User: The target is an anti-sigma factor antagonist from Pseudonocardia: MSSHPEPLHLDVGTEADGRPRVTVRGELSYITAPAVDEQLRALPGPGPGHGGADVVIDLAEVSFCDSSGLAALLSAHRRTSRRGGTVVLRSPQGPMRRILRLTGVEVLFEIEETHAADLDAAAGSQA

The starting nanobody, numbered sequentially, is: EVQLVESGGGLVQAGGSLRLSCVASGITLGDRFMAWYRQPPGNERDWVATIYETVEGTADSVKGRFTVSRDNAKNTLYLQMNSLEPEDTATYYCWDFFTDIWGQGTLVTVSS

Computed backbone of the complex, before any changes:
């Protein structure tokens, strides 16, 4: 019987203010967390046009997270903090938000909501 | 073998204070992600406080009253609980994130 990894999609981008961003879609679990961790390690460090040391992790489309997924976020926090920055977690949805609170992991991060107009522009025409 | 042993619980009057201890063996606390949880009678286990490297955090319900700290020389995690209220009555557990090991818990009873 073949094991089928949960779909994971990672997009790398840059915020308007220069902060690197990783968008995570799907499940952040034992199977997928290594790929997320690798991508977060590969992000550019502080420098001109990179918004200082901060990193944005967009969680709006994360459907599941287990302890391995949280470990990947903790690793990102550790790396970012050592270089003087903050990890911003964007738009964790209901189940993800609940596990962050239940485990206390959210105290290490800045939590930020995605503006609704930004989401609508990505999905289709606004005007 | 990793083992966490909580102590310091007991009966205390509302407004009083207690300090809980969690002694670790099989791991060095160092900069690890550690937390305190509590389980009120008949309820699920709730997060209370977290410490990771130099970052500390507490649940809103205990903010300003409880403080987490650690003493690496004694390999011990502490929870200082002040201004105790009857709703703080619970069994308090120490937890290590990396190993997912829990202590056996220490009971705190706050009487009005």
């Amino acid at each position: 019987m073949s094991s089928h990894p949960e779909p994971l999609h990672l997009d790398v981008g840059t915020e308007a203010d220069g902060r690197p961003r990783v968008t995570v879609r799907g499940e952040l679990s034992y199977i997928t967390a290594p790929a997320v961790d690798e991508q977060l390690r590969a992000l550019p460090g502080p420098g001109p046009g990179h918004g200082g040391a901060d990193v944005v992790i967009d969680l709006a489309e994360v459907s599941f997270c287990d302890s391995s997924g949280l470990a990947a976020l903790l690793s990102a926090h550790r790396r970012t903090s050592r270089r003087g920055g903050t990890v911003v977690l964007r738009s964790p949805q209901g189940p993800m938000r609940r596990i962050l609170r239940l485990t206390g992991v959210e105290v290490l991060f800045e939590i930020e909501e995605t503006h609704a107009a930004d989401l609508d522009a990505a999905a289709g025409s606004q005007a | 073998e990793v083992q966490l042993v909580e102590s310091g619980g007991g009966l205390v009057q509302a407004g009083g204070s207690l300090r809980l201890s969690c002694v670790a063996s099989g791991i060095t606390l160092g900069d690890r992600f550690m937390a305190w949880y509590r389980q009120p009678p008949g309820n699920e286990r709730d997060w209370v406080a977290t410490i990771y490297e130099t970052v500390e955090g507490t649940a809103d319900s205990v903010k300003g009253r409880f403080t987490v700290s650690r003493d690496n020389a004694k390999n011990t995690l502490y929870l200082q609980m002040n201004s105790l209220e009857p709703e703080d009555t619970a069994t308090y557990y120490c937890w290590d994130f990396f190993t997912d090991i829990w202590g056996q818990g220490t009971l705190v009873t706050v009487s009005s």

Expert: Every structure and binding effect here is a computed estimate, not a measurement.

User: What does F33L+F97Y do to the nanobody?

Expert: It is predicted to impair binding. In the starting design, F33 in CDR1 rests on the target's L74, V105 and L108, and F97 in CDR3 on its S67, L70, A71 and L74. The candidate has no reliable pose, so neither mutation can be blamed individually. The start remains the incumbent, the best design so far.

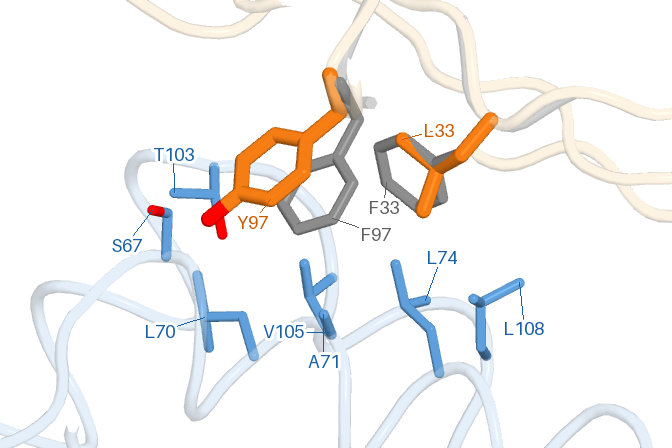
F33L+F97Y overlaid on the starting pose near target L70, L74 and V105, with old side chains gray, new ones orange and target residues blue. The close-ups each come from a single predicted structure, whose polar contacts are dashed; only those that persist from model to model count as bonds in the text.

User: And F33Y+F97L?

Expert: This pair is expected to help, and both mutations are kept. Y33 retains the hydrophobic packing and adds hydrogen bonds to the target backbone at T103, G104 and V105, while L97 touches only L70. The new hydroxyl plausibly outweighs the lost packing, though the two changes are not separated.

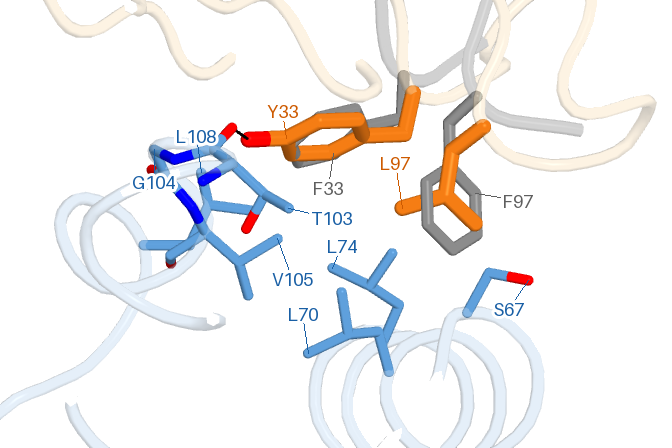
F33Y+F97L beside target L70, L74 and T103 to V105.

User: What about V55S in CDR2?

Expert: The candidate is predicted to bind more tightly and becomes the incumbent. Valine packed against target L108, whereas serine only grazes L108 and H77. A small polar residue may suit this spot, but the contacts do not really explain the gain.

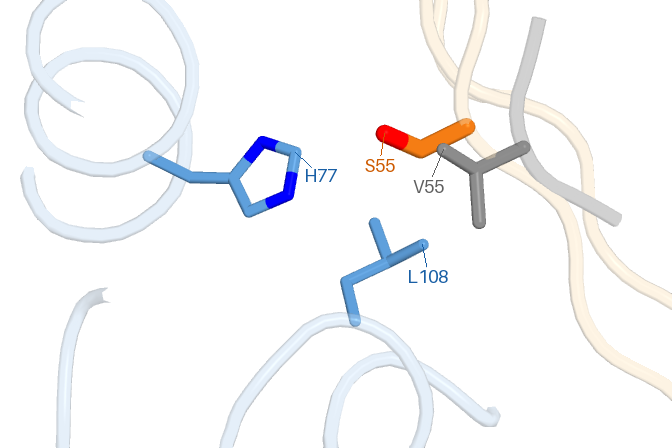
V55S near target H77 and L108.

User: How does Y33N+S55D fare?

Expert: It is predicted to diminish binding sharply, and no dependable pose emerges. Asparagine can form hydrogen bonds, but probably lacks the reach and hydrophobic surface of Y33. Aspartate also puts a charge near target L108, so either could contribute.

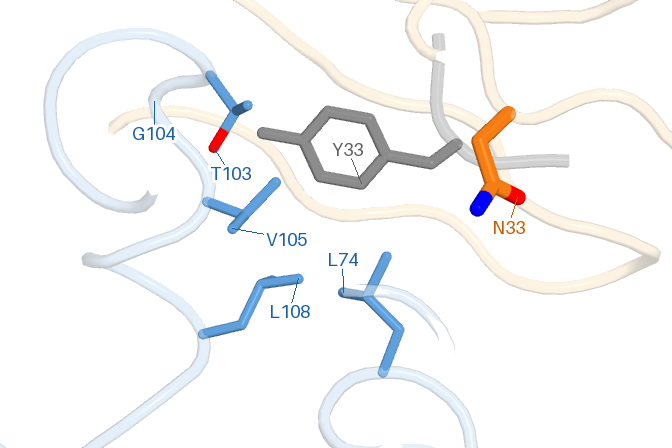
Y33N with target L74, T103 to V105 and L108.

User: What happens with E56A+W95F+L97F?

Expert: Together they are expected to hurt badly. A56 loses a faint contact with target L108, and F95 in CDR3 loses tryptophan's packing on T103, although F97 packs on L74 and V105. The nanobody's Y33 trades its three backbone hydrogen bonds for bonds to L74 and H77, and its Y37 gains one to T103. That rearrangement may be the cost.

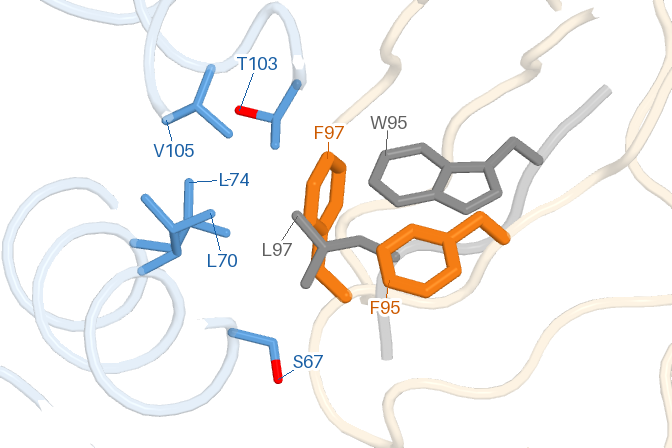
W95F and L97F near target L74, T103 and V105.

User: And Y52Q in CDR2?

Expert: Binding is predicted to be weaker. Glutamine keeps tyrosine's packing and backbone hydrogen bond with target L74 and adds a bond to H77, but loses L108. The nanobody's D31 also gains a salt bridge to R82. These polar gains apparently cannot replace the ring.

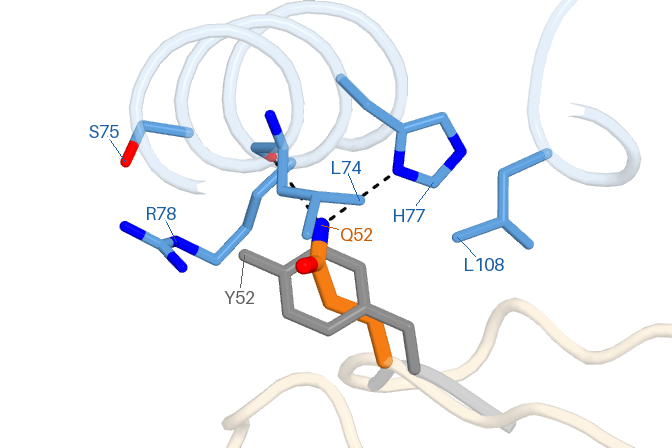
Y52Q among target L74, H77 and L108.

User: What does Y33V+T50V do?

Expert: It is predicted to impair binding severely, leaving the pose uncertain. Valine has neither the length nor the hydroxyl that Y33 uses to reach the target backbone. T50 in CDR2 only brushed target T103, G104 and L108, making position 33 the likelier cause.

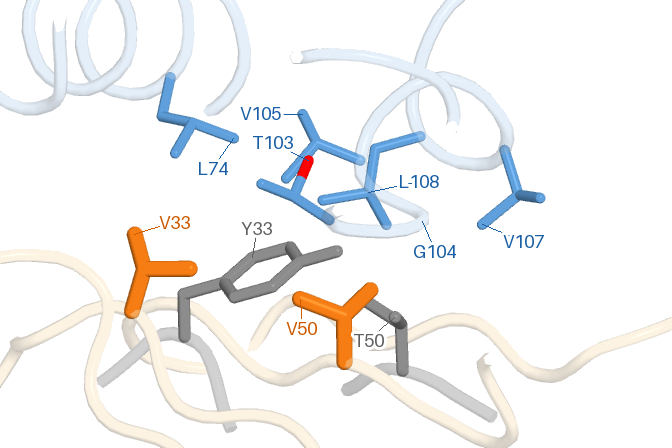
Y33V+T50V facing target L74, T103 to V105 and L108.

User: How about G30E+Y52F+F98Y?

Expert: This is predicted to boost binding, and all three join the incumbent. F52 gives up the hydrogen bond to target L74 but packs on L74, R78 and L108. Y98 in CDR3 gains packing on A71, while position 30 makes no lasting contact either way. Broader packing may explain the gain, but no single mutation can be credited.

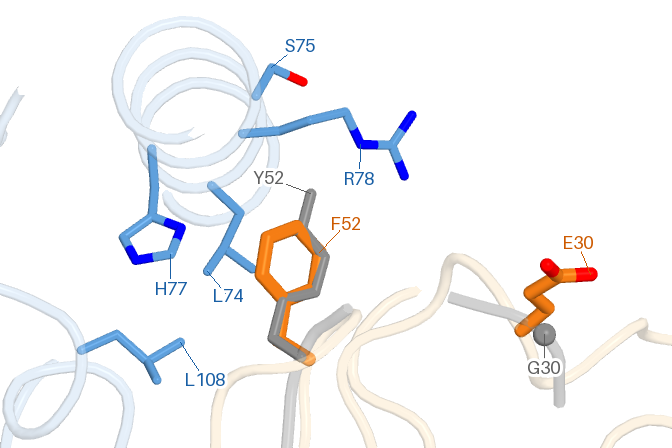
Y52F and G30E, with target L74, R78 and L108.

User: What comes of F52W+S55T?

Expert: The pair is expected to hurt. W52 keeps phenylalanine's partners and adds packing and a hydrogen bond with target H77. T55 packs on L108, as the less favored valine did. The extra bulk may crowd this corner, but the added contacts alone do not explain the loss.

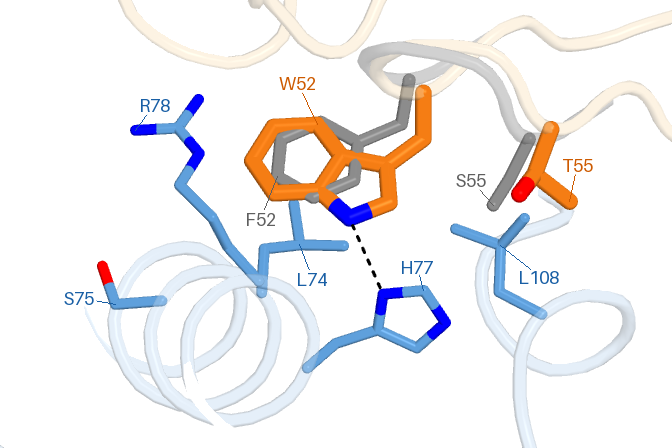
F52W+S55T around target L74, H77, R78 and L108.

User: And D31R+G57V?

Expert: The candidate is predicted to bind far more weakly, with no trustworthy pose. D31 in CDR1 lay close to target R78, which could repel an arginine. G57 in CDR2 skimmed target V107, where valine may not fit or may strain the nanobody's backbone.

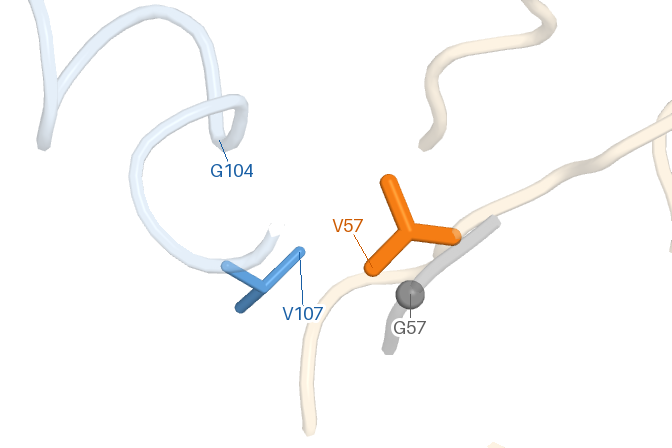
G57V next to target G104 and V107.

User: What about F52P+G57V?

Expert: A steep drop in binding is predicted, again without a credible pose. Proline removes the ring lying on target L74, R78 and L108 and may distort CDR2. G57V has now appeared in two such candidates, but never alone.

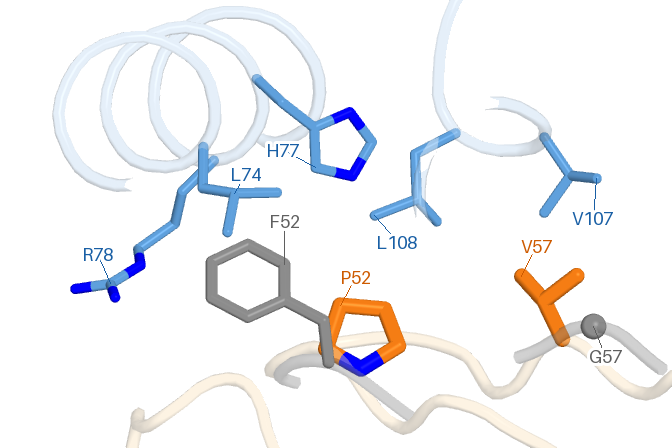
F52P+G57V with target L74, R78, V107 and L108.

User: How does Y33Q+S55L do?

Expert: It is expected to hurt greatly, and the nanobody cannot be placed reliably. Flexible, polar glutamine is probably a poor substitute for a ring among the target's L74, V105 and L108. Leucine also adds bulk near H77, where serine was preferred to valine.

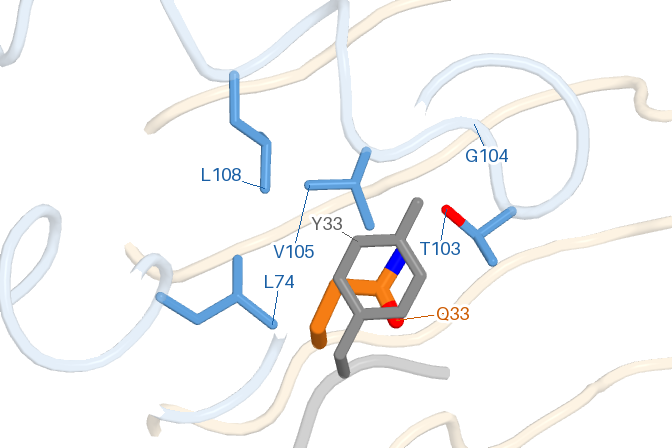
Y33Q near target L74, T103 to V105 and L108.

User: And W95Y by itself?

Expert: It is predicted to diminish binding. Packing on target T103 disappears, and the nanobody's Y33 loses its hydrogen bonds to G104 and V105, despite a new salt bridge from its D31 to R82. This suggests that the large tryptophan ring also helps hold Y33 in position.

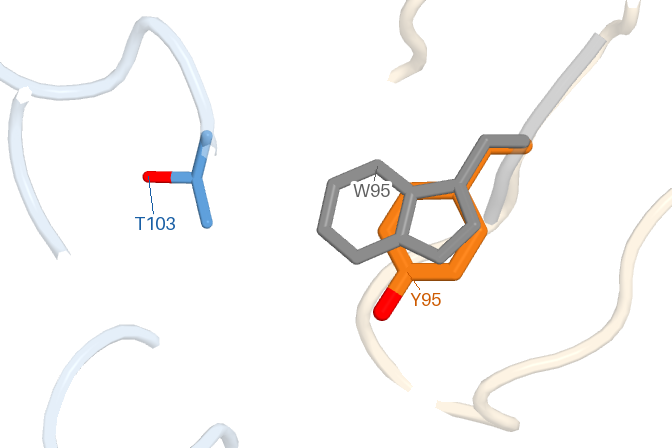
W95Y beside target T103.

User: What does D31W change?

Expert: Predicted binding stays about the same, so the incumbent stands. Aspartate only grazed target R78, and tryptophan finds no stable partner. The charge at position 31 seems dispensable in this design.

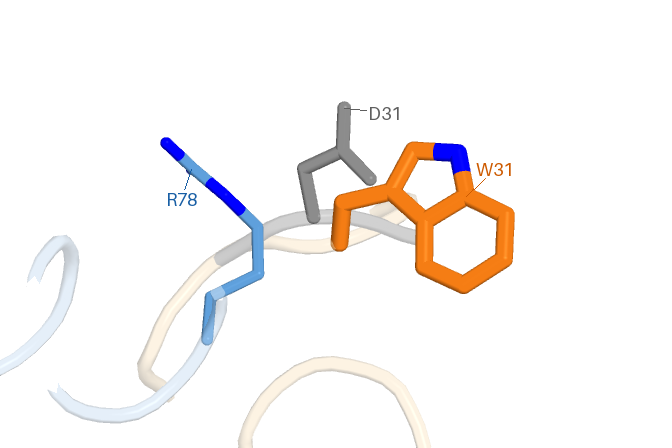
D31W near target R78.

User: How about R32H+E53D?

Expert: The pair is predicted to improve binding and is carried forward. In CDR2, D53 keeps glutamate's packing on target R78 and salt bridge to R82, but drops the bridge to R78. The nanobody's S55 gains a hydrogen bond to H77. Position 32 has no steady contact before or after, though removing its positive charge might ease the approach to the target's arginines.

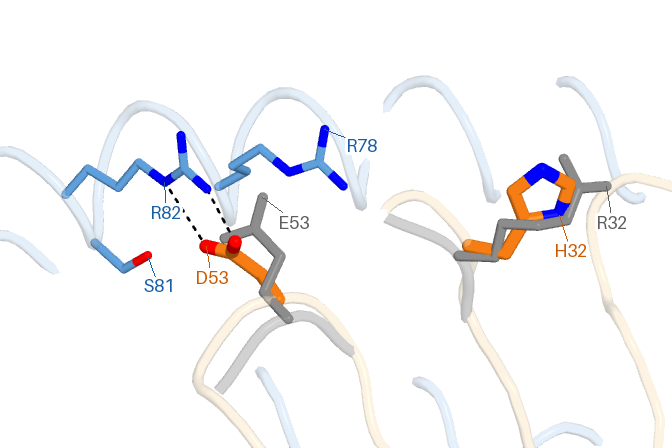
R32H+E53D with target R78, S81 and R82.

User: And W95F+L97N?

Expert: Much weaker binding is predicted. F95 loses target T103, and polar N97 only brushes the L70 and L74 that leucine packed against. The nanobody's Y33 and Y37 lose backbone hydrogen bonds to G104 and L102 respectively. A new bond from its D100 to S67 apparently does not compensate.

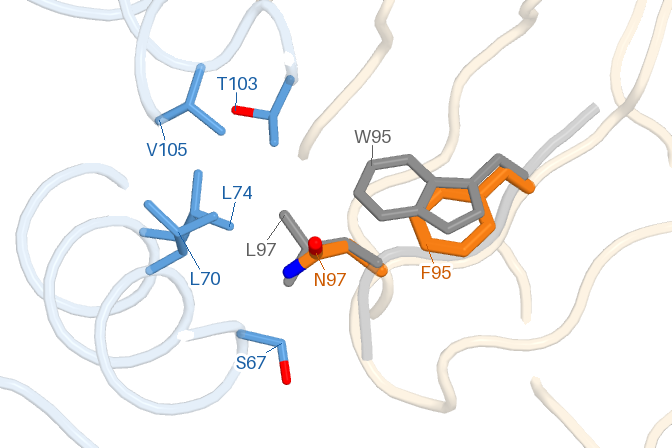
W95F+L97N near target L70, L74 and T103.

User: What does Y33L do alone?

Expert: It is expected to hurt. Leucine keeps packing on target L74 but loses V105, L108 and all three backbone hydrogen bonds. The nanobody's T50 picks up a bond to T103 and packing on G104, seemingly too little. This isolates the value of tyrosine, though not of its ring versus its hydroxyl.

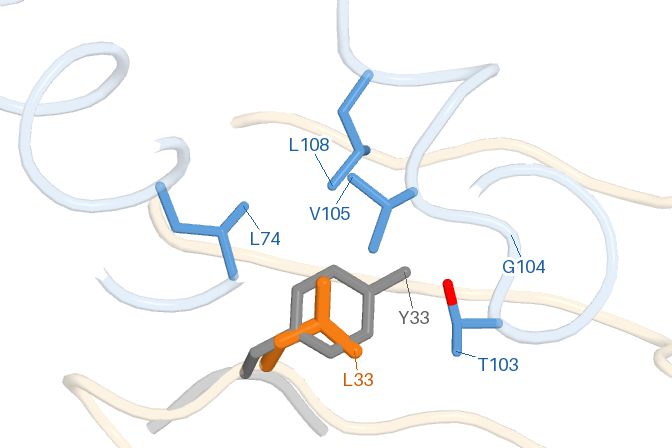
Y33L with target L74, T103 to V105 and L108.

User: And F52L?

Expert: This mutation is predicted to impair binding. Leucine still reaches target L74, R78 and L108 but loses H77, while the nanobody's D31 gains packing and a salt bridge with R78. A flat ring probably covers this surface better than a branched chain.

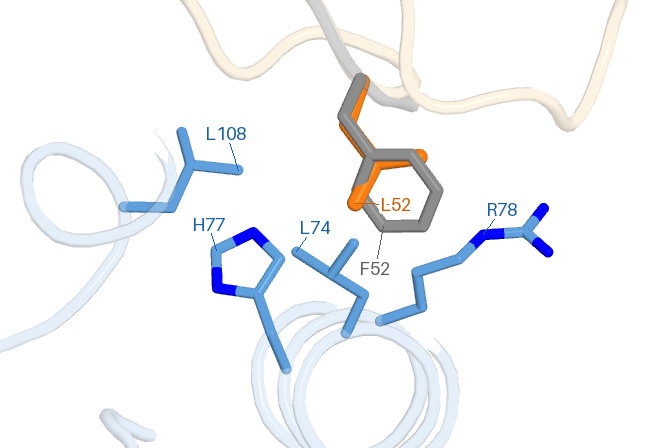
F52L among target L74, H77, R78 and L108.

User: What about T50Y+F52L+W95L?

Expert: It is predicted to diminish binding drastically, with no convincing pose. F52L is already unfavorable alone, W95L removes the ring on target T103, and Y50 adds bulk where threonine just skirted T103 and G104. Their shares cannot be separated.

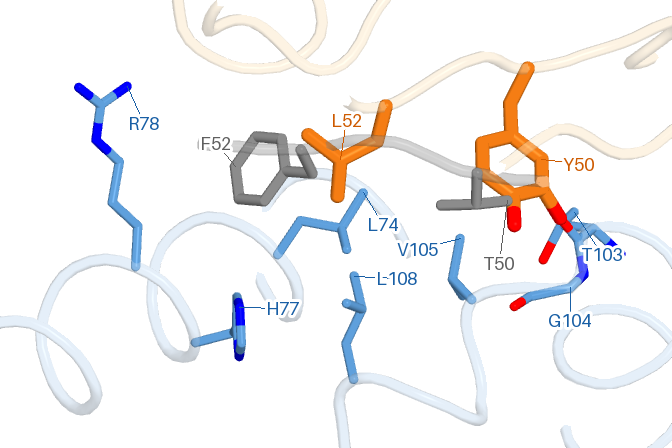
T50Y and F52L near target L74, R78, T103 and G104.

User: Which design is best overall?

Expert: The incumbent carrying G30E+R32H+F33Y+Y52F+E53D+V55S+F97L+F98Y, which has a confidently modelled interface and is predicted to bind far more tightly than the start: EVQLVESGGGLVQAGGSLRLSCVASGITLEDHYMAWYRQPPGNERDWVATIFDTSEGTADSVKGRFTVSRDNAKNTLYLQMNSLEPEDTATYYCWDLYTDIWGQGTLVTVSS

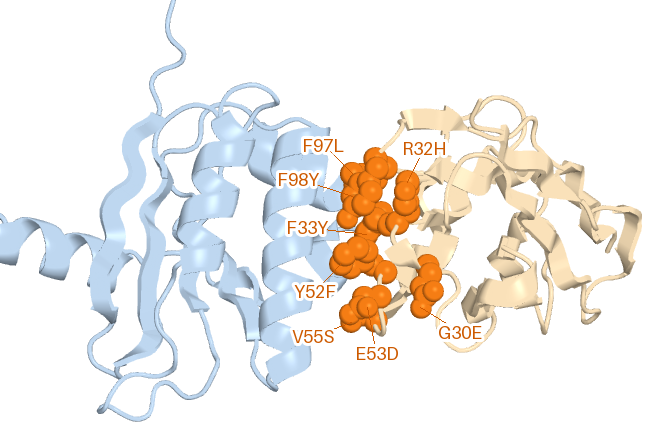
The final complex, with the target pale blue, the nanobody pale orange and side chains that differ from the start as orange spheres.

User: What does this target want from a binder?

Expert: The predictions favor covering its hydrophobic helical surface while hydrogen bonding to the adjoining backbone. On the nanobody, Y33 does both, packing on target L74, V105 and L108 and bonding to T103, G104 and V105. W95 rests on target T103, and F52 spans L74, H77, R78 and L108. Framework Y37 and W47, never varied, meet the target's L102 to V107 stretch.

Around that core, the predictions favor a small polar S55 by target H77 and an acidic D53 by R82. L97 on target L70 and L74, and Y98 on A71, also feature, though these two and D53 arrived only in combinations. Position 31 tolerates tryptophan.

The predictions disfavor shrinking the nanobody's Y33 or W95, or putting a nonaromatic residue at 52. More tentatively, they disfavor extra bulk at 50, 52, 55 or 57, arginine at 31 and asparagine at 97. New hydrogen bonds or salt bridges at the edges do not appear to repay lost core contacts.